# Designing a minibinder against a DUF1330 protein

The target was a DUF1330 domain-containing protein from Actinomycetes.

Target sequence: MTVRLCALLWPHDGKDTELRRYEDAVLPLLTEHGGTLVARETVTRTSPDDPLEIHVLEFRDQAGLDGYLTDPRRLALEDDRVRAIARSQVLRLRA

Starting binder sequence: SLEEEYRLASKKIVKEIAKLEKEGKIDKKVKRVFDEDLNAFIHIIPLKDGTEVKLKLPYVLHL

Predicted structure:
């Protein structure tokens, strides 16, 4: 069953570049797990309540999402993620 | 916290896999199995001596 997700990402103050760099490093791993980056949008933020980036991801199945979440190459960057991303929210979308 | 637990587990998994690879001890590809009771992924590293190393990663859906 196809899995569709929308991710909303908020950087720590002054960490916009670091957020982009982290995402640039992990998003290419999607294709190895049957995932597709359907959209990557940068928000024109008018307040800290706005996310910086919005991603729409699609995986062929749940195993693909699970593989991406647990990929050691992604886990190796967790410190970078923590330093760059203050908050994230994931919405499950109807397929 | 769950986020701190996840961060520490991530580092332990990466470190252990790197160590075992460098020592040439890994037999087969690392397997990942979801444990519903623990709400966590179990990384299973099969070793050439026939044993396995199992490492828990708490489930956190963040992208």

All structures were generated by computation, and the effects on binding were predicted from them rather than measured.

## Helix 1 and the C-terminal loop

The first variant was S10A+V60M. In binder helix 1, S10 lay against target L75 and E78, while V60, in the C-terminal loop, only grazed target L69. The pair was predicted to strengthen binding. A10 kept just the L75 contact, and M60 remained peripheral. Alanine may have helped by favoring the helix and suiting its nonpolar neighbor, though neither edit was tested alone. This variant became the parent sequence, the basis for further edits.

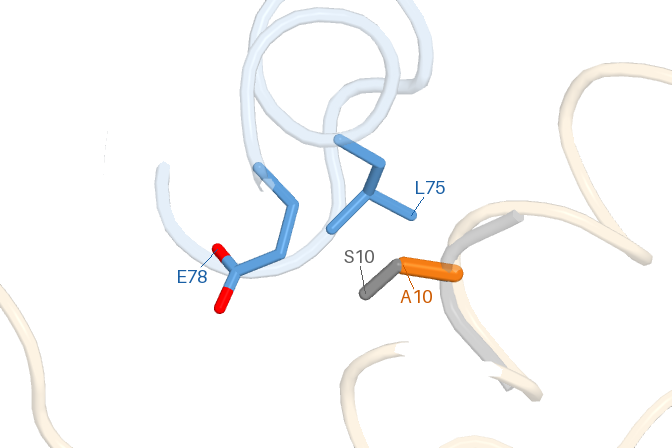
S10A beside target L75 and E78, with the old side chain gray, the new one orange and target residues blue. Only one of the repeated predictions is pictured each time, with dashes for its possible hydrogen bonds; the text counts only contacts that most of the models share.

L61H+L63P changed two leucines in the binder's loop. L61 had touched target L69 and V90, and L63 had nestled among target L5, A7, L57, Y68 and V90. Predicted binding weakened sharply, and the parent sequence was kept. H61 retained only V90, while P63 shifted to target A7, L9 and S88 and made a backbone hydrogen bond to R74. That bond probably could not repay the lost hydrophobic packing.

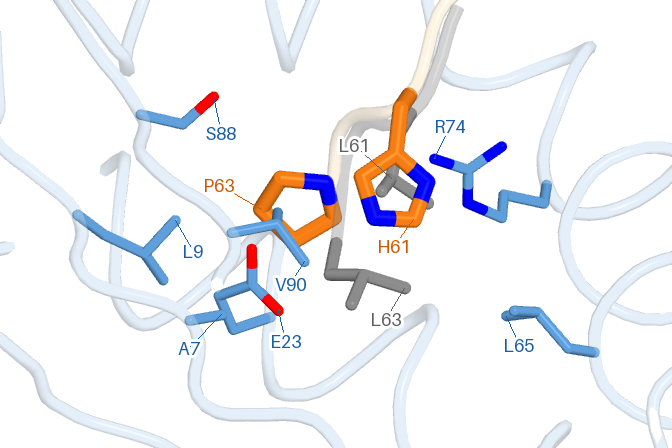
L61H+L63P with target A7, L9, R74, S88 and V90.

L61T+L63I placed beta-branched residues at the same positions, where the leucines met target L69 and the pocket around V90. The variant was predicted to weaken binding and was set aside. T61 lost target L69, and I63 lost A7 and Y68, although binder Y6 and F41 gained contacts. Isoleucine is as nonpolar as leucine, so its shorter contact range suggested that shape mattered too.

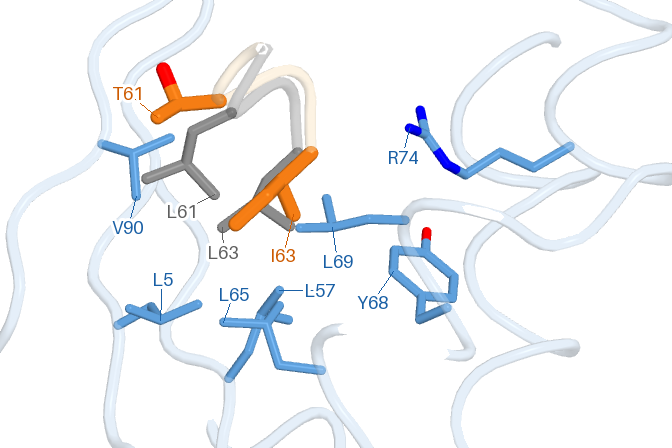
L61T+L63I with target L5, L57, Y68, L69 and V90.

In I17K+L61R, positive charges replaced the binder's helical I17, which touched target P72, and L61, which bridged target L69 and V90. A large loss of binding was predicted, so neither edit was kept. K17 had no stable partner, and R61 held only V90. Both nonpolar patches were probably poorly served by charged side chains.

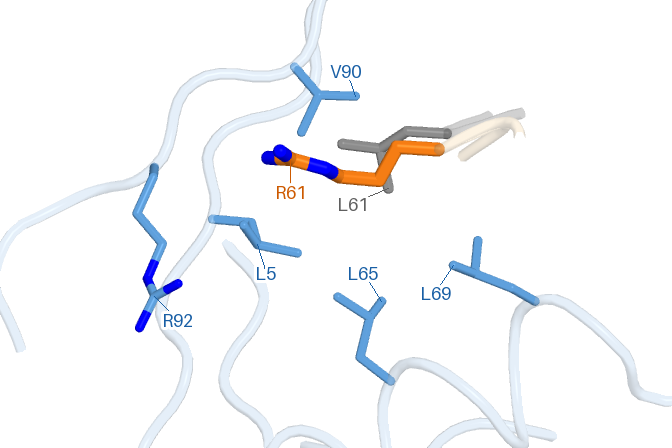
L61R near target L65, L69, V90 and R92.

A10Y+L63V enlarged the binder residue resting on target L75 and shortened the one filling the pocket. These edits were predicted to weaken binding and were dropped. Y10 reached target E78 and hydrogen-bonded to D79, but V63 fell short of target A7 and Y68. A less completely filled pocket may have outweighed the gains along the helix.

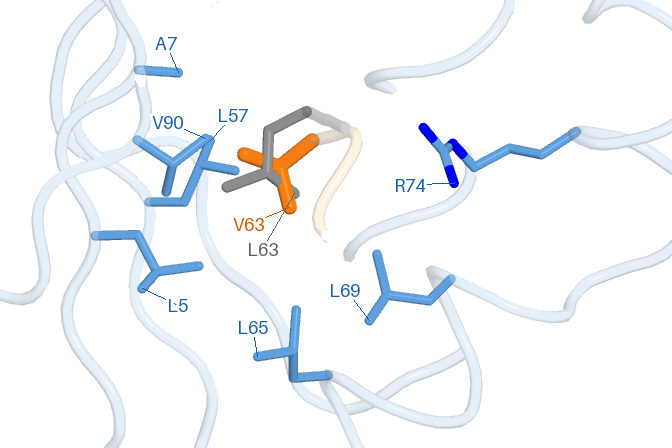
L63V among target L5, A7, L57 and V90.

Next came A10H+L61V, altering the binder's contact with target L75 and its bridge between target L69 and V90. Binding was predicted to be much weaker, and the parent sequence stood. The variant could not be placed reliably on the target, so no contacts were available to explain the result.

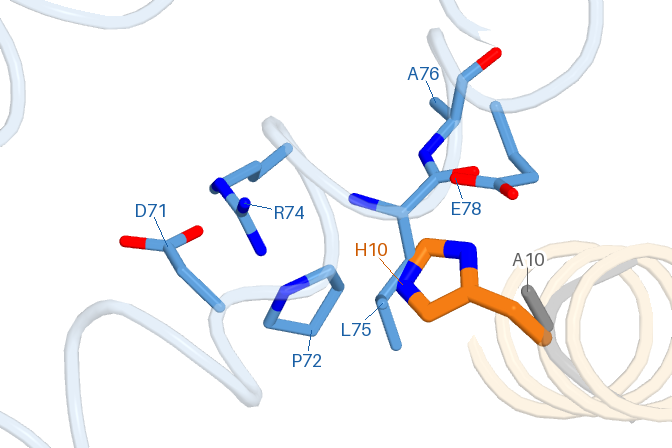
A10H overlaid on the parent's pose, near target R74, L75, A76 and E78.

A10L+K11H lay wholly within binder helix 1, where A10 touched target L75 and K11 formed a salt bridge with D79. The combination was predicted to weaken binding greatly and was discarded. L10 added target E78, and H11 made a hydrogen bond in place of the salt bridge. Binder Y6 and R7 lost their packing against E78, and I13 against L75, suggesting that extra bulk or lost charge had unsettled the helix.

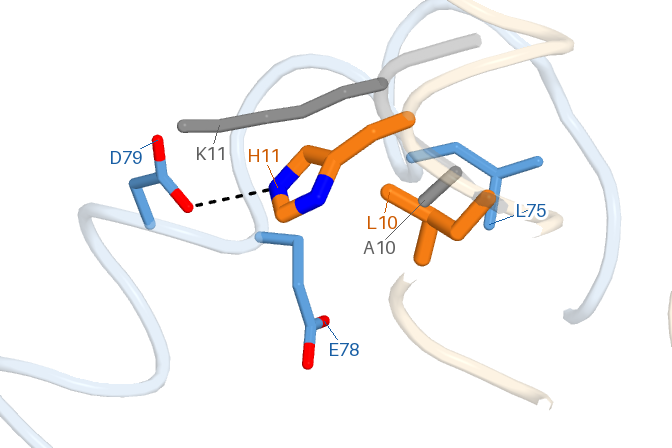
A10L+K11H facing target L75, E78 and D79.

R7V+L63Y replaced the binder's pocket leucine and its helical R7, which leaned on target E78 and paired with D79. Modelled binding fell far below that of the parent sequence, which was retained. V7 kept E78 without the salt bridge. Y63 reached target L9 and hydrogen-bonded to H55 but left L5 and Y68, while binder L61 lost target L69. The larger ring may have shifted the loop.

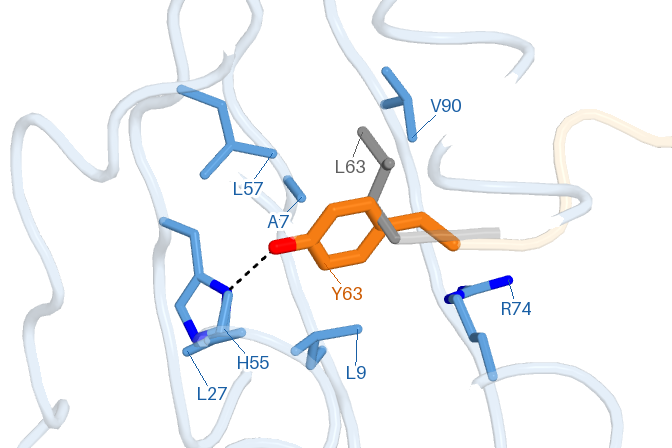
L63Y with target A7, L9, H55, L57 and V90.

R7A+I17L also replaced the binder arginine paired with target D79, along with the isoleucine on target P72. Predicted binding was essentially unchanged, and the edits were not adopted. The new alanine scarcely reached target E78, L17 preserved the P72 contact, and binder A10, L61 and H62 gained contacts. The R7 salt bridge therefore seemed dispensable, at least alongside those gains.

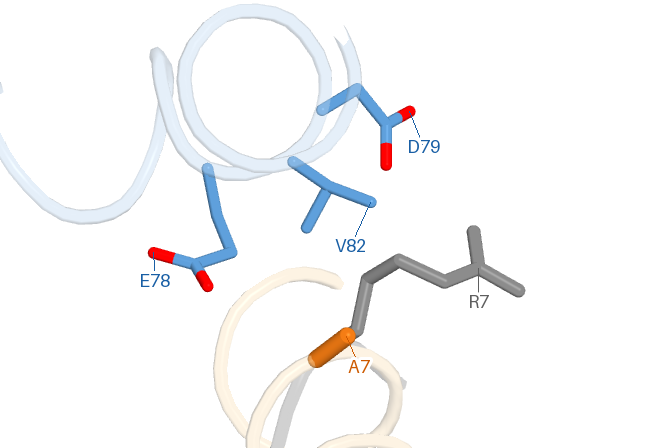
R7A opposite target E78, D79 and V82.

## Strand 2 and the rim of the interface

K11A+F41S shortened the binder's K11, paired with target D79, and F41, which lay across target D66 and T70 from strand 2. The prediction was weaker binding, leaving the parent sequence in place. A11 made no lasting contact, and S41 reached only T70. Losing the salt bridge, the aromatic surface or both could account for this.

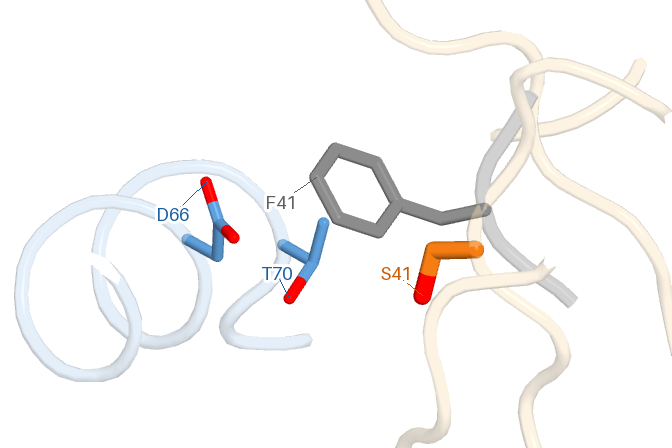
F41S beside target D66 and T70.

A18K+M60I involved the binder's periphery: A18 in helix 1 had no regular target partner, and M60 merely brushed target L69. Together the edits were predicted to strengthen binding, and both entered the parent sequence. Neither new side chain engaged the target more closely, although binder R32, in strand 1, gained a hydrogen bond to the backbone of target T70. Any benefit was probably indirect, since contacts at the edited positions did not explain it.

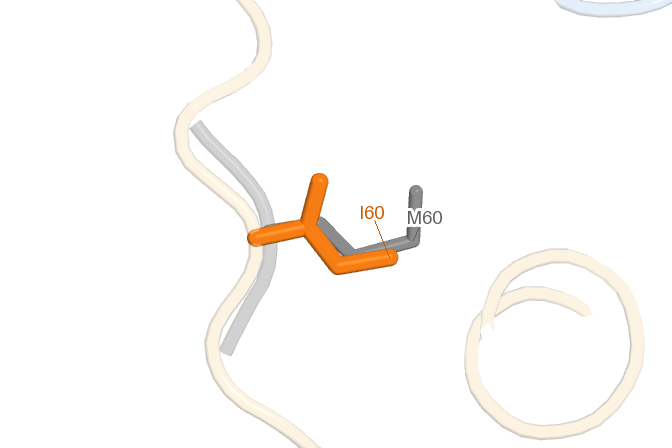
M60I, with no target residue near enough to be drawn.

F41S+L61Y removed the binder's ring over target D66 and T70 and introduced one where leucine met target L69 and V90. This was predicted to weaken binding severely, and the variant was rejected. S41 lost D66, yet Y61 kept both partners and added target L65, and binder Y59 engaged D66. The contacts did not readily explain so large a decline, though tyrosine may have fitted the leucine site poorly.

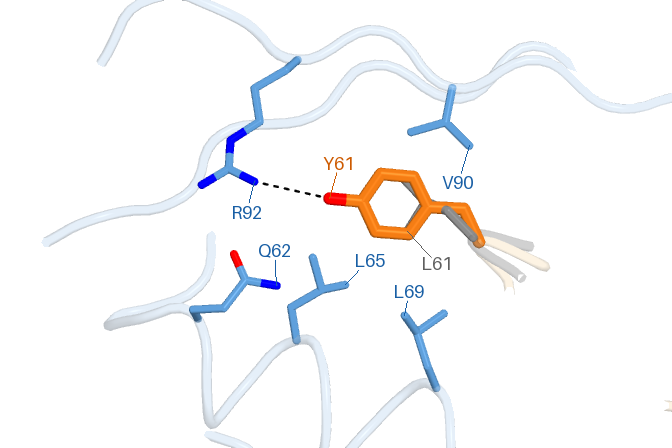
L61Y among target Q62, L65, L69 and V90.

With F41R+L61H, the same binder contacts, at target D66 and T70 and at L69 and V90, passed to polar residues. Far weaker binding was predicted, and the parent sequence was again retained. No dependable bound arrangement emerged, so whether R41 could pair with target D66 remained unknown.

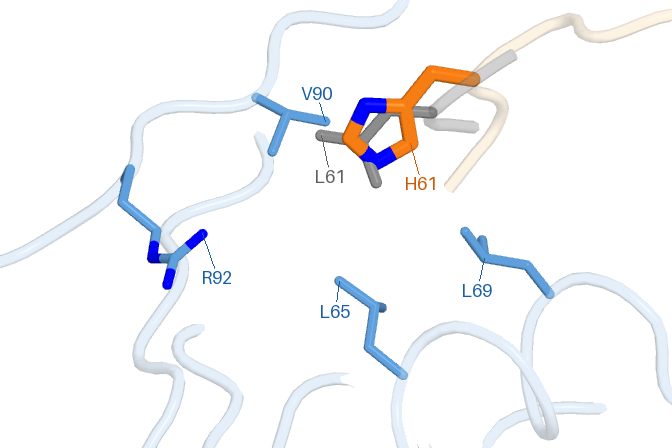
L61H near target L65, L69, V90 and R92.

## Target R74, R81 and the neighboring surfaces

H43F+H62N replaced two binder histidines. H43, in strand 2, touched target T70 and hydrogen-bonded to its backbone. H62, in the loop, lay against and hydrogen-bonded to target R81, while its backbone bonded to R74. The variant was predicted to strengthen binding and became the parent sequence. F43 kept the T70 contact without the hydrogen bond. N62 made backbone bonds to both arginines and a side-chain bond to R74, and the backbone of binder L63 bonded to R81. This network plausibly outweighed some lost packing, including that of L63 against target A7, but the contributions of the two edits could not be separated.

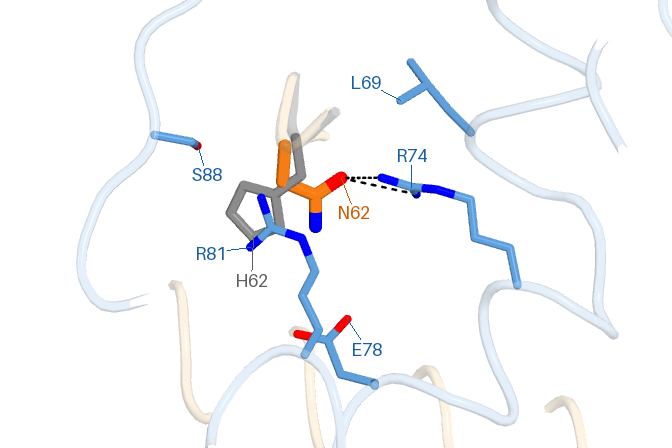
H62N with target R74, E78 and R81.

N62E+L63F changed the binder asparagine held by target R74 and R81 and the leucine seated among target L5, L57, Y68 and V90. Computed binding weakened, and neither edit was carried forward. E62 formed a salt bridge with R81, and F63 added target A7 and L65, but both positions lost their backbone bonds to R81. Backbone placement may have mattered more than added charge pairing or surface.

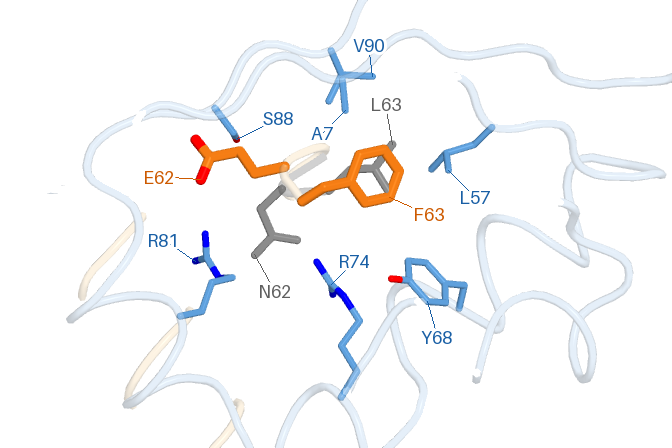
N62E+L63F with target A7, Y68, R74, R81 and V90.

R7K+V14L made conservative changes in binder helix 1, where R7 met target E78 and D79, and V14 touched L75 and A76. The pair was predicted to weaken binding and was dropped. K7 only skimmed the acidic residues, and L14 extended to target P72 as binder I17 lost it. Because an earlier variant had tolerated the loss of R7, crowding by L14 was a plausible cause, though an unproven one.

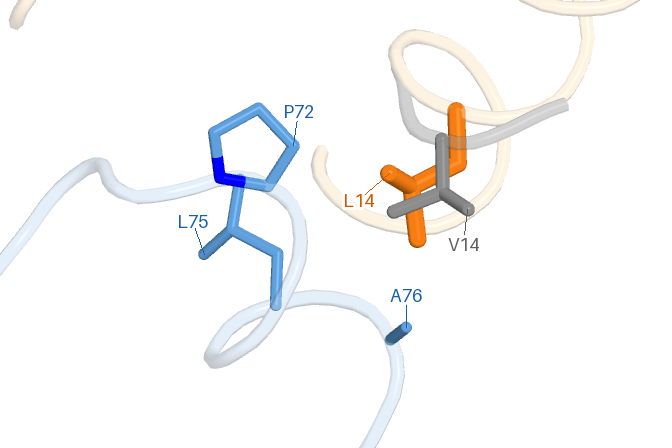
V14L against target P72, L75 and A76.

F43S+N62Y exchanged the binder's ring on target T70 and its asparagine between target R74 and R81. Weaker binding was predicted, so the parent sequence stayed. S43 lost steady contact with the target. Y62 still lay against R81 but kept only the backbone bond to R74. Packing gained elsewhere apparently did not compensate for these losses.

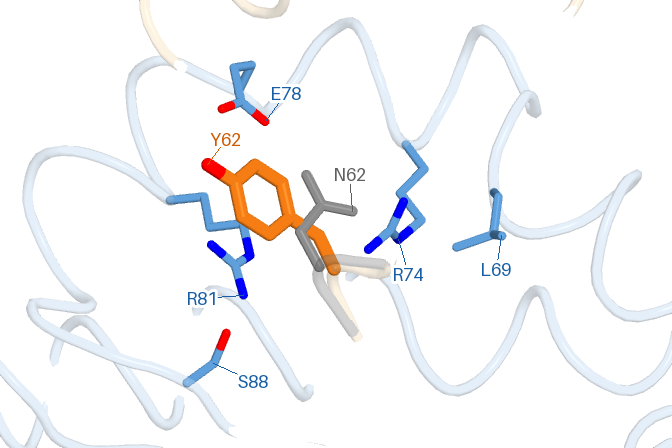
N62Y beside target R74, E78 and R81.

R7I+L63Y replaced the binder arginine at target E78 and D79 and the leucine in the pocket. It was predicted to weaken binding and was not kept. I7 touched target V82 instead. Y63 again traded target L5 and Y68 for contacts that included H55, while binder L61 lost target L69 and N62 lost part of its hydrogen bonding. As before, accommodating tyrosine seemed to disturb the neighboring loop residues.

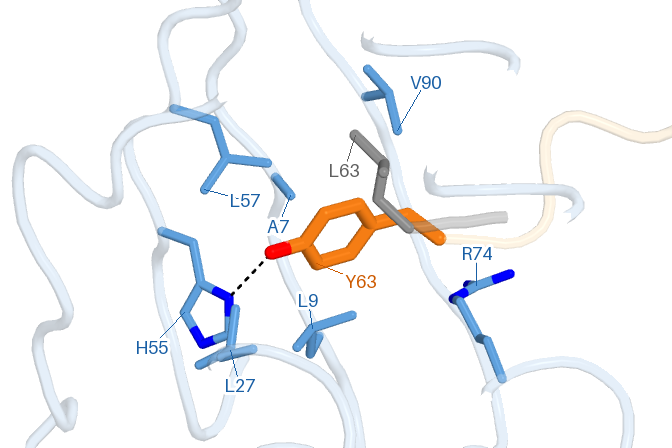
L63Y among target A7, L9, H55, L57 and V90.

## The interface as a whole

The best design carried S10A+A18K+H43F+V60I+H62N, with position 60 having passed through methionine. It was predicted to bind far more strongly than the starting design.

Final binder sequence: SLEEEYRLAAKKIVKEIKKLEKEGKIDKKVKRVFDEDLNAFIFIIPLKDGTEVKLKLPYILNL

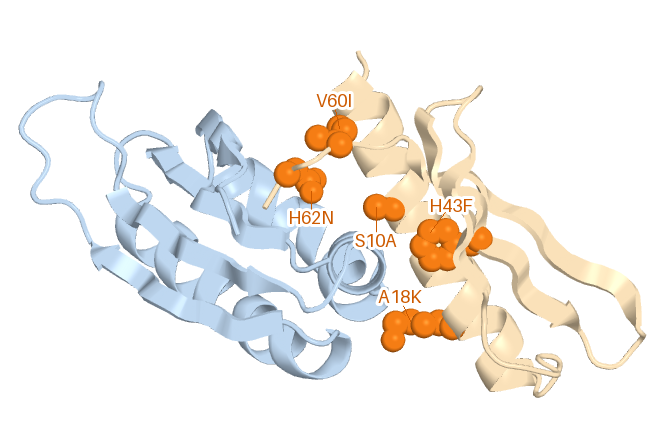
The final complex, with the target pale blue, the binder pale orange and side chains that differ from the start as orange spheres.

The predictions favored a binder loop with leucines at 61 and 63, the first against target L65, L69 and V90 and the second in the pocket of L5, L57, Y68 and V90. Every variant that replaced either leucine fared worse, even with added contacts, although each carried a second edit. Between them, asparagine at 62 accompanied a hydrogen-bond network with target R74 and R81.

Elsewhere on the binder, the predictions favored phenylalanines at 41 and 43 over target T70, a small alanine at 10 against L75, lysine at 11 opposite D79, and modest aliphatic side chains at 14 and 17 along P72, L75 and A76. The salt bridge from binder position 7 appeared less essential. They argued against bulk at 10 or 14, serine at 41 or 43, and polar, beta-branched or aromatic replacements for the two loop leucines.